Side-chain changes in a minibinder against a CENP-V/GFA domain protein

The target is a CENP-V/GFA domain-containing protein from Sphingomonadales, and the sequence used here may be just one domain of it. Its binding site combines a stretch of beta strands, nearby loops and a helix at the C-terminus.

Target sequence: MQAARTGGCACGHVRFRVKGEPIFVNNCHCRRCQQQTGSTGVVNAFYESDRVEVLQGRLTEHMLVSGSGGPHLICRCRECGTALWSIYPRLGRLGLGLRVGTFDEPDTFTPDAVIYTESAMPWVTFPEGIPRFEQTYDFRTLLPAERVQRMLALMAQREAGAS

Starting minibinder, 85 residues: MRFRAGEVELRVTITESETERRARFEAFLIDERGEPVPMEPEGLEFVQPKAPGERLPDELIEREARGYVEEVAIYVRVQQRAAAR

Structure prediction before any mutation:
Amino acid sequence: MQAARTGGCACGHVRFRVKGEPIFVNNCHCRRCQQQTGSTGVVNAFYESDRVEVLQGRLTEHMLVSGSGGPHLICRCRECGTALWSIYPRLGRLGLGLRVGTFDEPDTFTPDAVIYTESAMPWVTFPEGIPRFEQTYDFRTLLPAERVQRMLALMAQREAGAS
Amino acid sequence: MRFRAGEVELRVTITESETERRARFEAFLIDERGEPVPMEPEGLEFVQPKAPGERLPDELIEREARGYVEEVAIYVRVQQRAAAR
Repeated sequence: MQAARTGGCACGHVRFRVKGEPIFVNNCHCRRCQQQTGSTGVVNAFYESDRVEVLQGRLTEHMLVSGSGGPHLICRCRECGTALWSIYPRLGRLGLGLRVGTFDEPDTFTPDAVIYTESAMPWVTFPEGIPRFEQTYDFRTLLPAERVQRMLALMAQREAGAS
Repeated sequence: MRFRAGEVELRVTITESETERRARFEAFLIDERGEPVPMEPEGLEFVQPKAPGERLPDELIEREARGYVEEVAIYVRVQQRAAAR
């Protein structure tokens, strides 16, 4: 069992703490992730938003226009621009995809899946033992039952709040 | 422009130059006295590039604003239910 995890932006202005383990961790190689990071992709650890506490600092939101509903938002340190998490349409503001690289001990995360391998850079190799997908996966079949229940509970909360 | 969902009000300010159109989104929580309280994070902008003289319709901004305020309102309702229990 790991202690509560902390992290922050590159300049130290924003600090955060999370409670418990993530619902899931994805290593995404889609083109949008590559553009957003200027790298091979991104590793996001997804948490219910009520498990994420901002300890200090101010954030800004940056919107990626979708044209189809529900924006994709990137939340960044107001001072240095470090991307700390994304808000995706699927979960809205109730779920945060935290950039694993912004944690103080990022090595304590292991992806549950490597996704969008269809657009992965050709020189990248993937870890053994981690499922890989050309696009994405069904969380009900991949994740353990307790994490599936966390996803379902979050989706139910979102649906109830929509009314 | 203003959009409302539940206790959340989104104010959208449009500014325009020859080459771009910007929409600034600012969300407020309407308190029990009816007063708007700015929400965190701070407001955001997105930009629509355009040709000089081009006139862009408001429909994209309106669709994005409606989606935005609805997502914020969902978050607020969930937080309020958690605080009440």

The binder meets this site mainly through its helix, its fifth strand and the loop leading into that strand. The target offers a hydrophobic patch around M63 and V65, an acidic E61, and the arginines R58, R78, R93 and R158. Structures and outcomes here are computed rather than measured, with each effect drawn from a comparison of predicted interfaces. Every step starts from the best design so far, called the parent, and is judged against it. All substitutions are in the binder.

Step 1 combines E42R/E64L/I74T. Should these be adopted, the target is predicted to be held about equally tightly. In the binder's loop, R42 loses the salt bridges that glutamate makes with target R58 and R78. On the binder's helix, L64 gives up a hydrogen bond to the target backbone but reaches target G70 and P71, while T74 loses target A162. Gains and losses may cancel, and the parent stays.

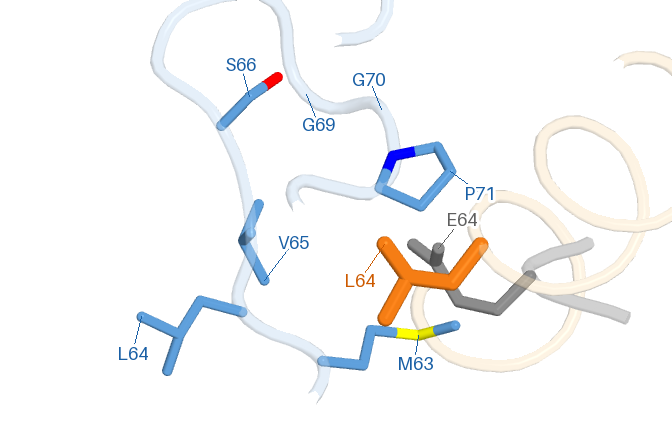
E64L near target M63, V65, G70 and P71, with the old side chain in gray, the new one in orange and target residues in blue. Here and below, any dashes link polar atoms that lie close in one sampled model; the discussion ignores those that don't recur across predictions.

Step 2 is E71D, and the predicted call is better. The glutamate at this helix position forms a salt bridge with target R158. Aspartate keeps that bridge, adds one to target R93, hydrogen-bonds to the same residue's backbone and rests against target P71 and G92. The shorter side chain seems to place its charge where both arginines can use it. This design becomes the parent.

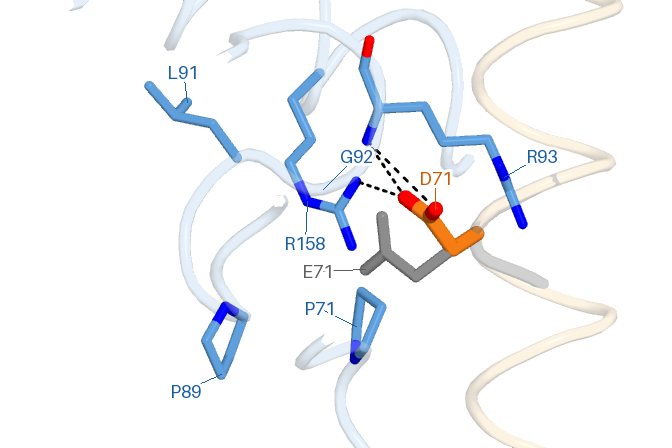
E71D with target P71, G92, R93 and R158.

In step 3, the computed effect of I74T on binding is detrimental. Isoleucine lies against R158, G161 and A162 of the target's C-terminal helix. The smaller, more polar threonine misses A162, and binder V72 also loses touch with target R93. Threonine probably covers this surface less well, and I74 is kept.

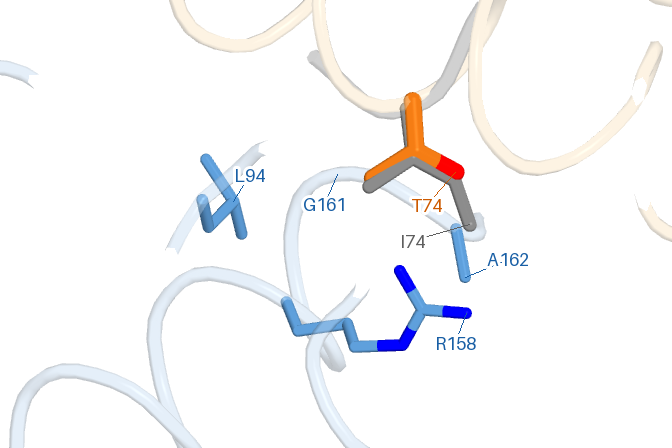
I74T beside target L94, R158, G161 and A162.

With F46W introduced in step 4, predicted affinity holds roughly steady. On the binder's fifth strand, either ring sits against target M63 and V65. Binder R63 gains a hydrogen bond to the backbone of target G67, but the larger ring itself finds no new partner. The parent keeps F46.

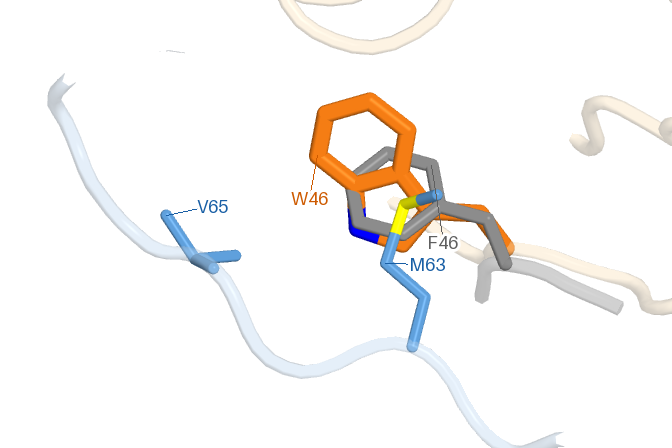
F46W next to target M63 and V65.

Following D71F in step 5, the modelled complex shows severely impaired binding. Phenylalanine cannot replace the aspartate's salt bridges to target R93 and R158, and it adds bulk where a short side chain fits. The variant cannot be placed reliably on the target, so this explanation rests on the parent's structure. D71 stays.

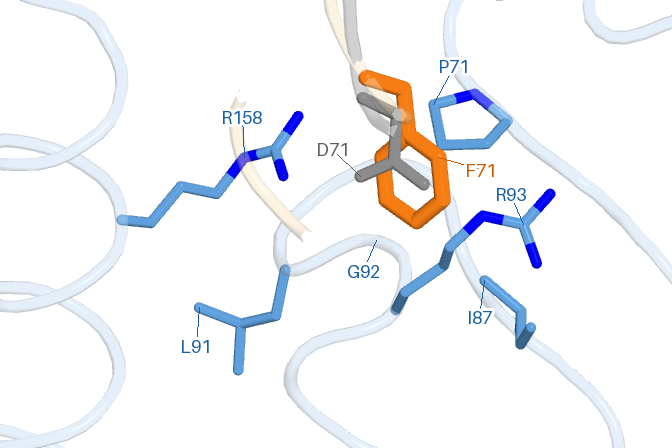
D71F laid onto the parent's pose, near target P71, G92, R93 and R158.

Should step 6's I74R be adopted, the target is expected to be held far more weakly. The isoleucine that covers target R158, G161 and A162 gives way to a long, positive side chain. Repulsion from R158 and poorer packing are plausible causes, though there is no dependable bound structure to check. The substitution is dropped.

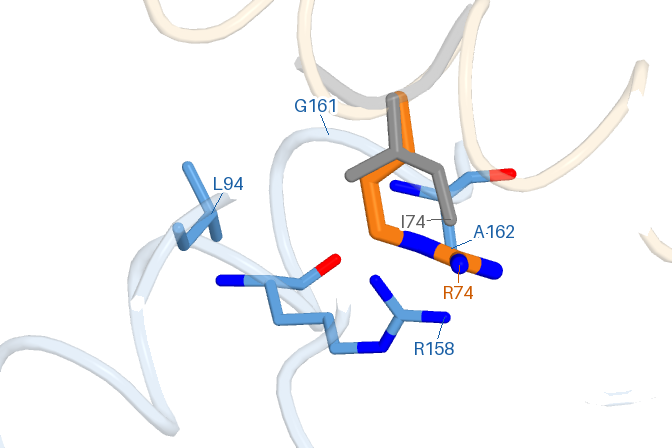
I74R laid onto the parent's pose, with target L94, R158, G161 and A162.

Step 7 is D71R, and the predicted call is far worse. The binder's placement is again uncertain, but reversing this charge would remove the bridges to target R93 and R158 and set another arginine beside them. Together with the glutamate and phenylalanine variants, this suggests that the position needs a side chain both short and acidic. The parent is unchanged.

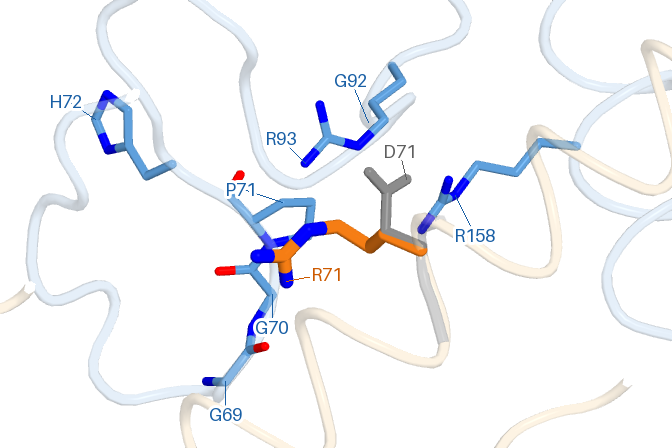
D71R laid onto the parent's pose, among target P71, G92, R93 and R158.

In step 8, the computed effect of E64L alone is strongly favorable. The parent's glutamate hydrogen-bonds to the backbone of target S66, whereas leucine settles against target M63, V65, G70 and P71. Covering this nonpolar patch appears to outweigh the lost bond, along with the contacts lost between binder R63 and target S68 and between binder D71 and target P71. The accompanying substitutions may have masked this benefit in step 1, although the parent there is different. E64L is carried forward.

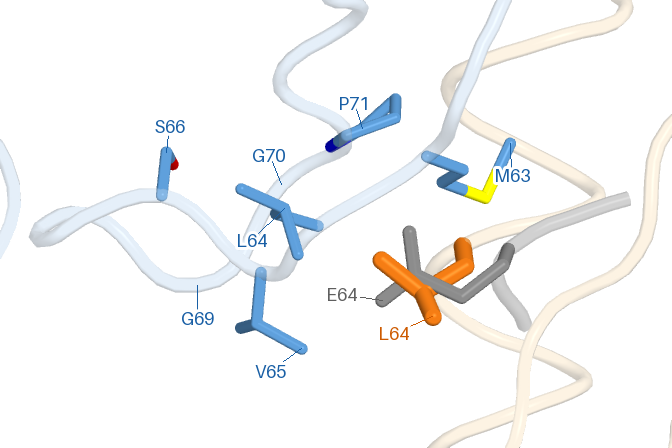
E64L with target M63, V65, S66, G70 and P71.

With I74L/R77E/R81L introduced in step 9, predicted affinity falls. All three positions face the target's C-terminal helix. Binder L74 misses target A162, while E77 and L81 make no lasting contact, giving up the arginines' hydrogen bonds to the backbone of target G161 and A160. Any of these losses could contribute, and none of the substitutions is kept.

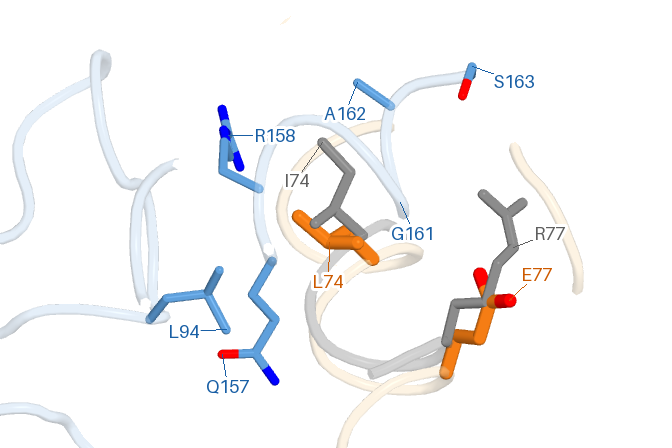
I74L and R77E alongside target Q157, R158, G161, A162 and S163.

Following V72H in step 10, the modelled complex shows essentially unchanged binding. Valine on the binder's helix touches target R93, and histidine adds a hydrogen bond to that contact. Binder Y68 loses its own hydrogen bond to the same arginine, so one bond may simply replace another. The parent stays.

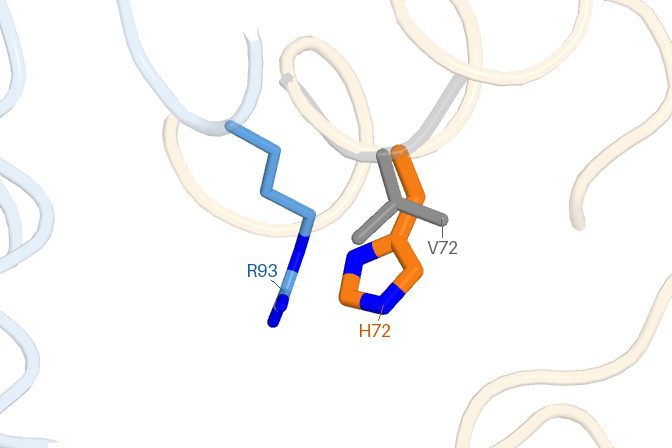
V72H beside target R93.

Should step 11's L44E/L64R/I74E be adopted, the target is predicted to be held much more weakly. In the parent, binder L44 touches target E61 and M63, binder L64 covers the hydrophobic patch, and I74 meets the target's C-terminal helix. Putting charges at all three likely disrupts that packing. No trustworthy bound arrangement emerges, and the blame cannot be divided. The set is discarded.

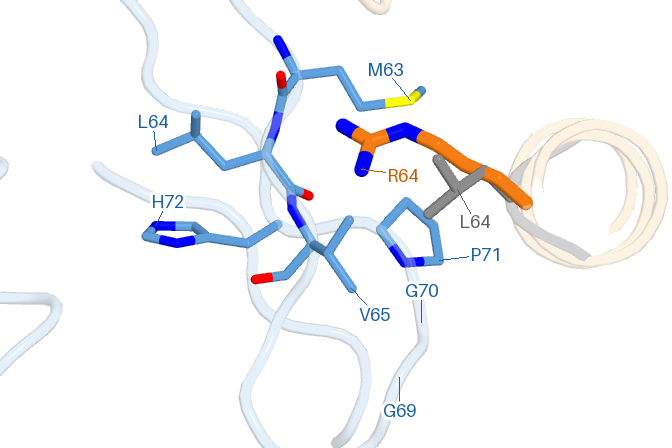
L64R laid onto the parent's pose, near target M63, V65, G70 and P71.

Step 12 is L60K, and the predicted call is worse. Both side chains reach target V65 from the binder's helix, but charged lysine is probably a poorer neighbor for it. Binder E40 also loses its salt bridge with target R58, while binder R63 gains a hydrogen bond to the backbone of target S68. L60 remains.

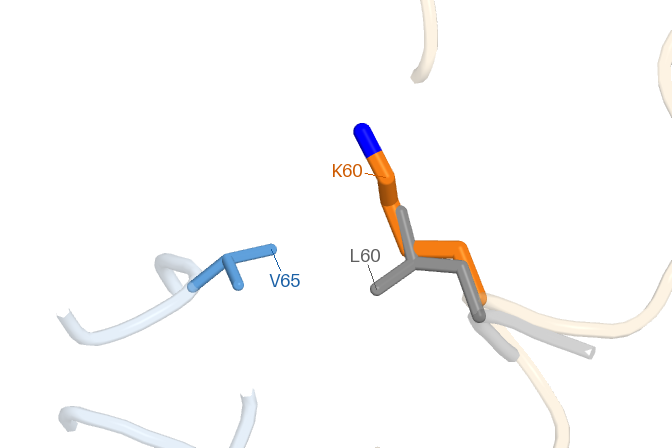
L60K next to target V65.

In step 13, the computed effect of L44A is favorable. Leucine on the fifth strand touches target E61 and M63, and alanine touches only E61. However, the flanking binder residues G43 and E45 gain backbone-to-backbone hydrogen bonds with target E61, and binder E42 gains a salt bridge with target R58. A smaller side chain seems to let the two backbones approach closely enough to pair. This design becomes the parent.

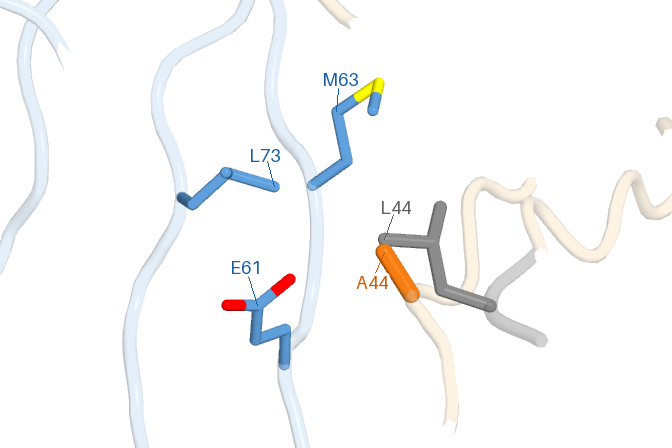
L44A with target E61, M63 and L73.

With P41L/L64M/Y68F introduced in step 14, predicted affinity stays about level. Binder position 41 trades target E61 for R93, and M64 keeps the leucine's partners. Lacking the tyrosine's hydroxyl, F68 loses hydrogen bonds to target E61 and R93, yet lies against target M63, L73 and R93. New contacts from binder E42 to target L59 and from binder E45 to target H62 may help compensate. The parent is retained.

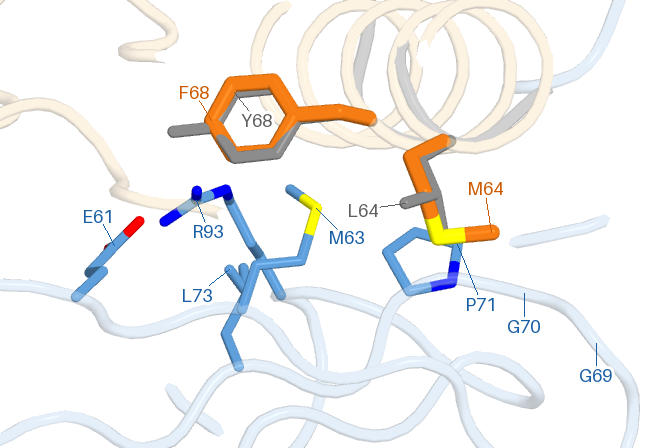
L64M and Y68F among target E61, M63, P71, L73 and R93.

Following L64V in step 15, the modelled complex shows greatly impaired binding. Valine keeps target M63 but no longer reaches V65, G70 or P71. Binder L60 also loses target V65, and binder R63 loses its hydrogen bond to the backbone of target G69. Being hydrophobic is apparently not enough without the length to span the patch. Leucine stays.

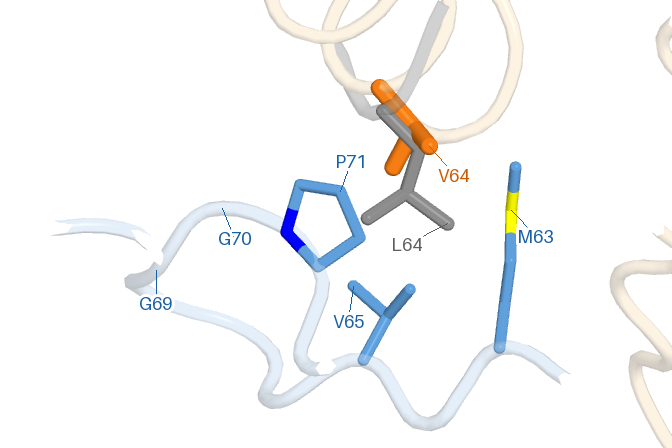
L64V near target M63, V65, G69, G70 and P71.

Should step 16's F3Y be adopted, the target is expected to be held about as tightly. This position is on the binder's first strand, where neither ring makes a persistent target contact. Binder P41 picks up target L59 to no evident benefit, and the parent is unchanged.

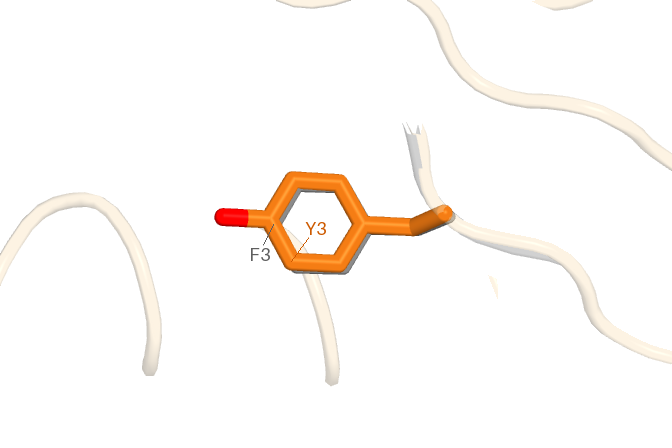
F3Y, with no target residue close enough to be drawn.

Step 17 is F46A, and the predicted call is worse. Phenylalanine covers target M63 and V65, whereas alanine only grazes M63, and binder L64 loses target G70. Since tryptophan is tolerated here, the position seems to need a large side chain over the patch. F46 is kept.

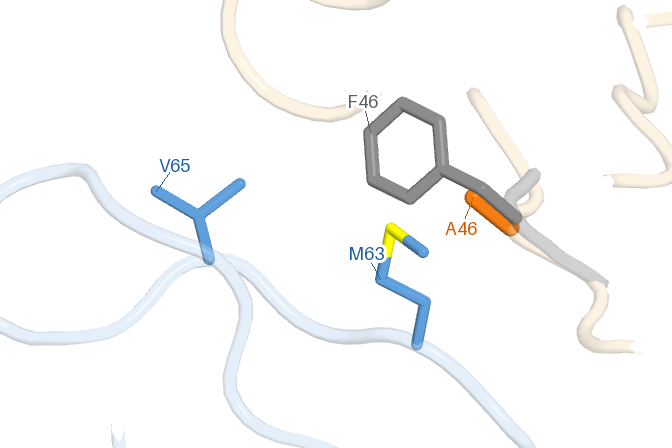
F46A beside target M63 and V65.

In step 18, the computed effect of G67M/V72W/R77K is favorable. On the binder's helix, glycine hardly reaches target P71, while M67 rests on both G70 and P71. W72 touches target R93, as valine does. K77 keeps the contact with target G161 and adds hydrogen bonds to the backbone of G161 and S163, and binder P41 gains target L59. Added packing and hydrogen bonding may both help, but no single substitution can take the credit. All three are carried forward.

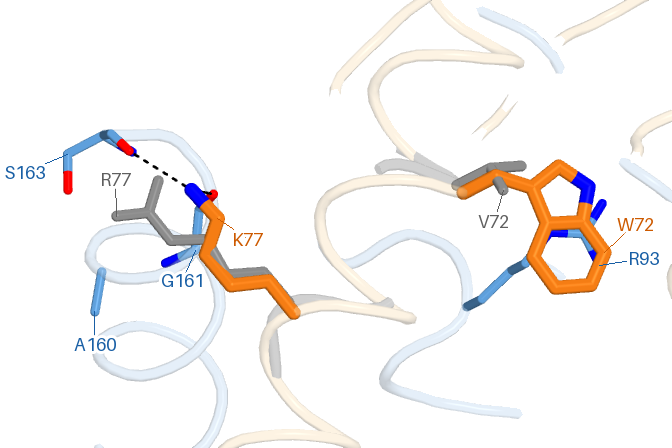
R77K and V72W with target R93, A160, G161 and S163.

The best design of the series is the one from step 18. It carries L44A/E64L/G67M/D71 in place of the starting residues at those positions, together with V72W/R77K, and is predicted to bind far better than the start, with a confidently modelled interface.

Final sequence: MRFRAGEVELRVTITESETERRARFEAFLIDERGEPVPMEPEGAEFVQPKAPGERLPDELIERLARMYVEDWAIYVKVQQRAAAR

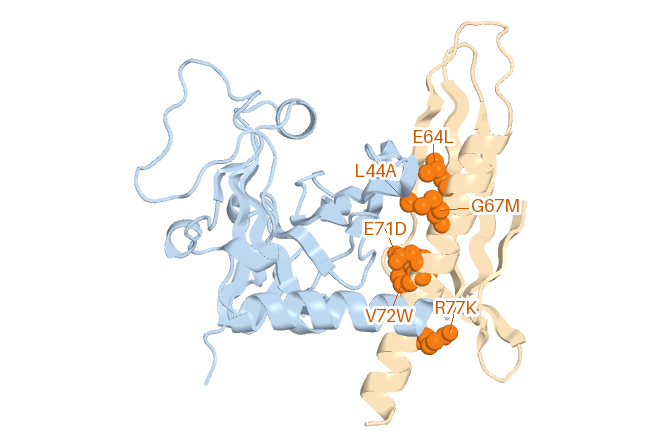
The whole final complex, with the target in pale blue, the binder in pale orange and the side chains that differ from the start as orange spheres.

For this target, the predictions favor hydrophobic cover over its M63, V65, G70 and P71. Binder position 64 does well with leucine, and methionine is tolerated in combination. An aromatic ring at 46 and leucine at 60 support it. Position 44 does better with alanine than leucine, apparently because this allows backbone pairing with target E61.

The predictions also favor aspartate at binder position 71, bridging target R93 and R158, and isoleucine at 74 against the target's C-terminal helix. Binder M67, W72 and K77 are favored as a group. The best design keeps acidic residues at 40 and 42 and hydrogen-bond donors at 68 and 81, though none of these is tested alone. The changes predicted to hurt, and so to be avoided, are a bulky or positive residue at 71, arginine or threonine at 74, valine at 64, alanine at 46, and charges at 60 or 64, over the hydrophobic patch.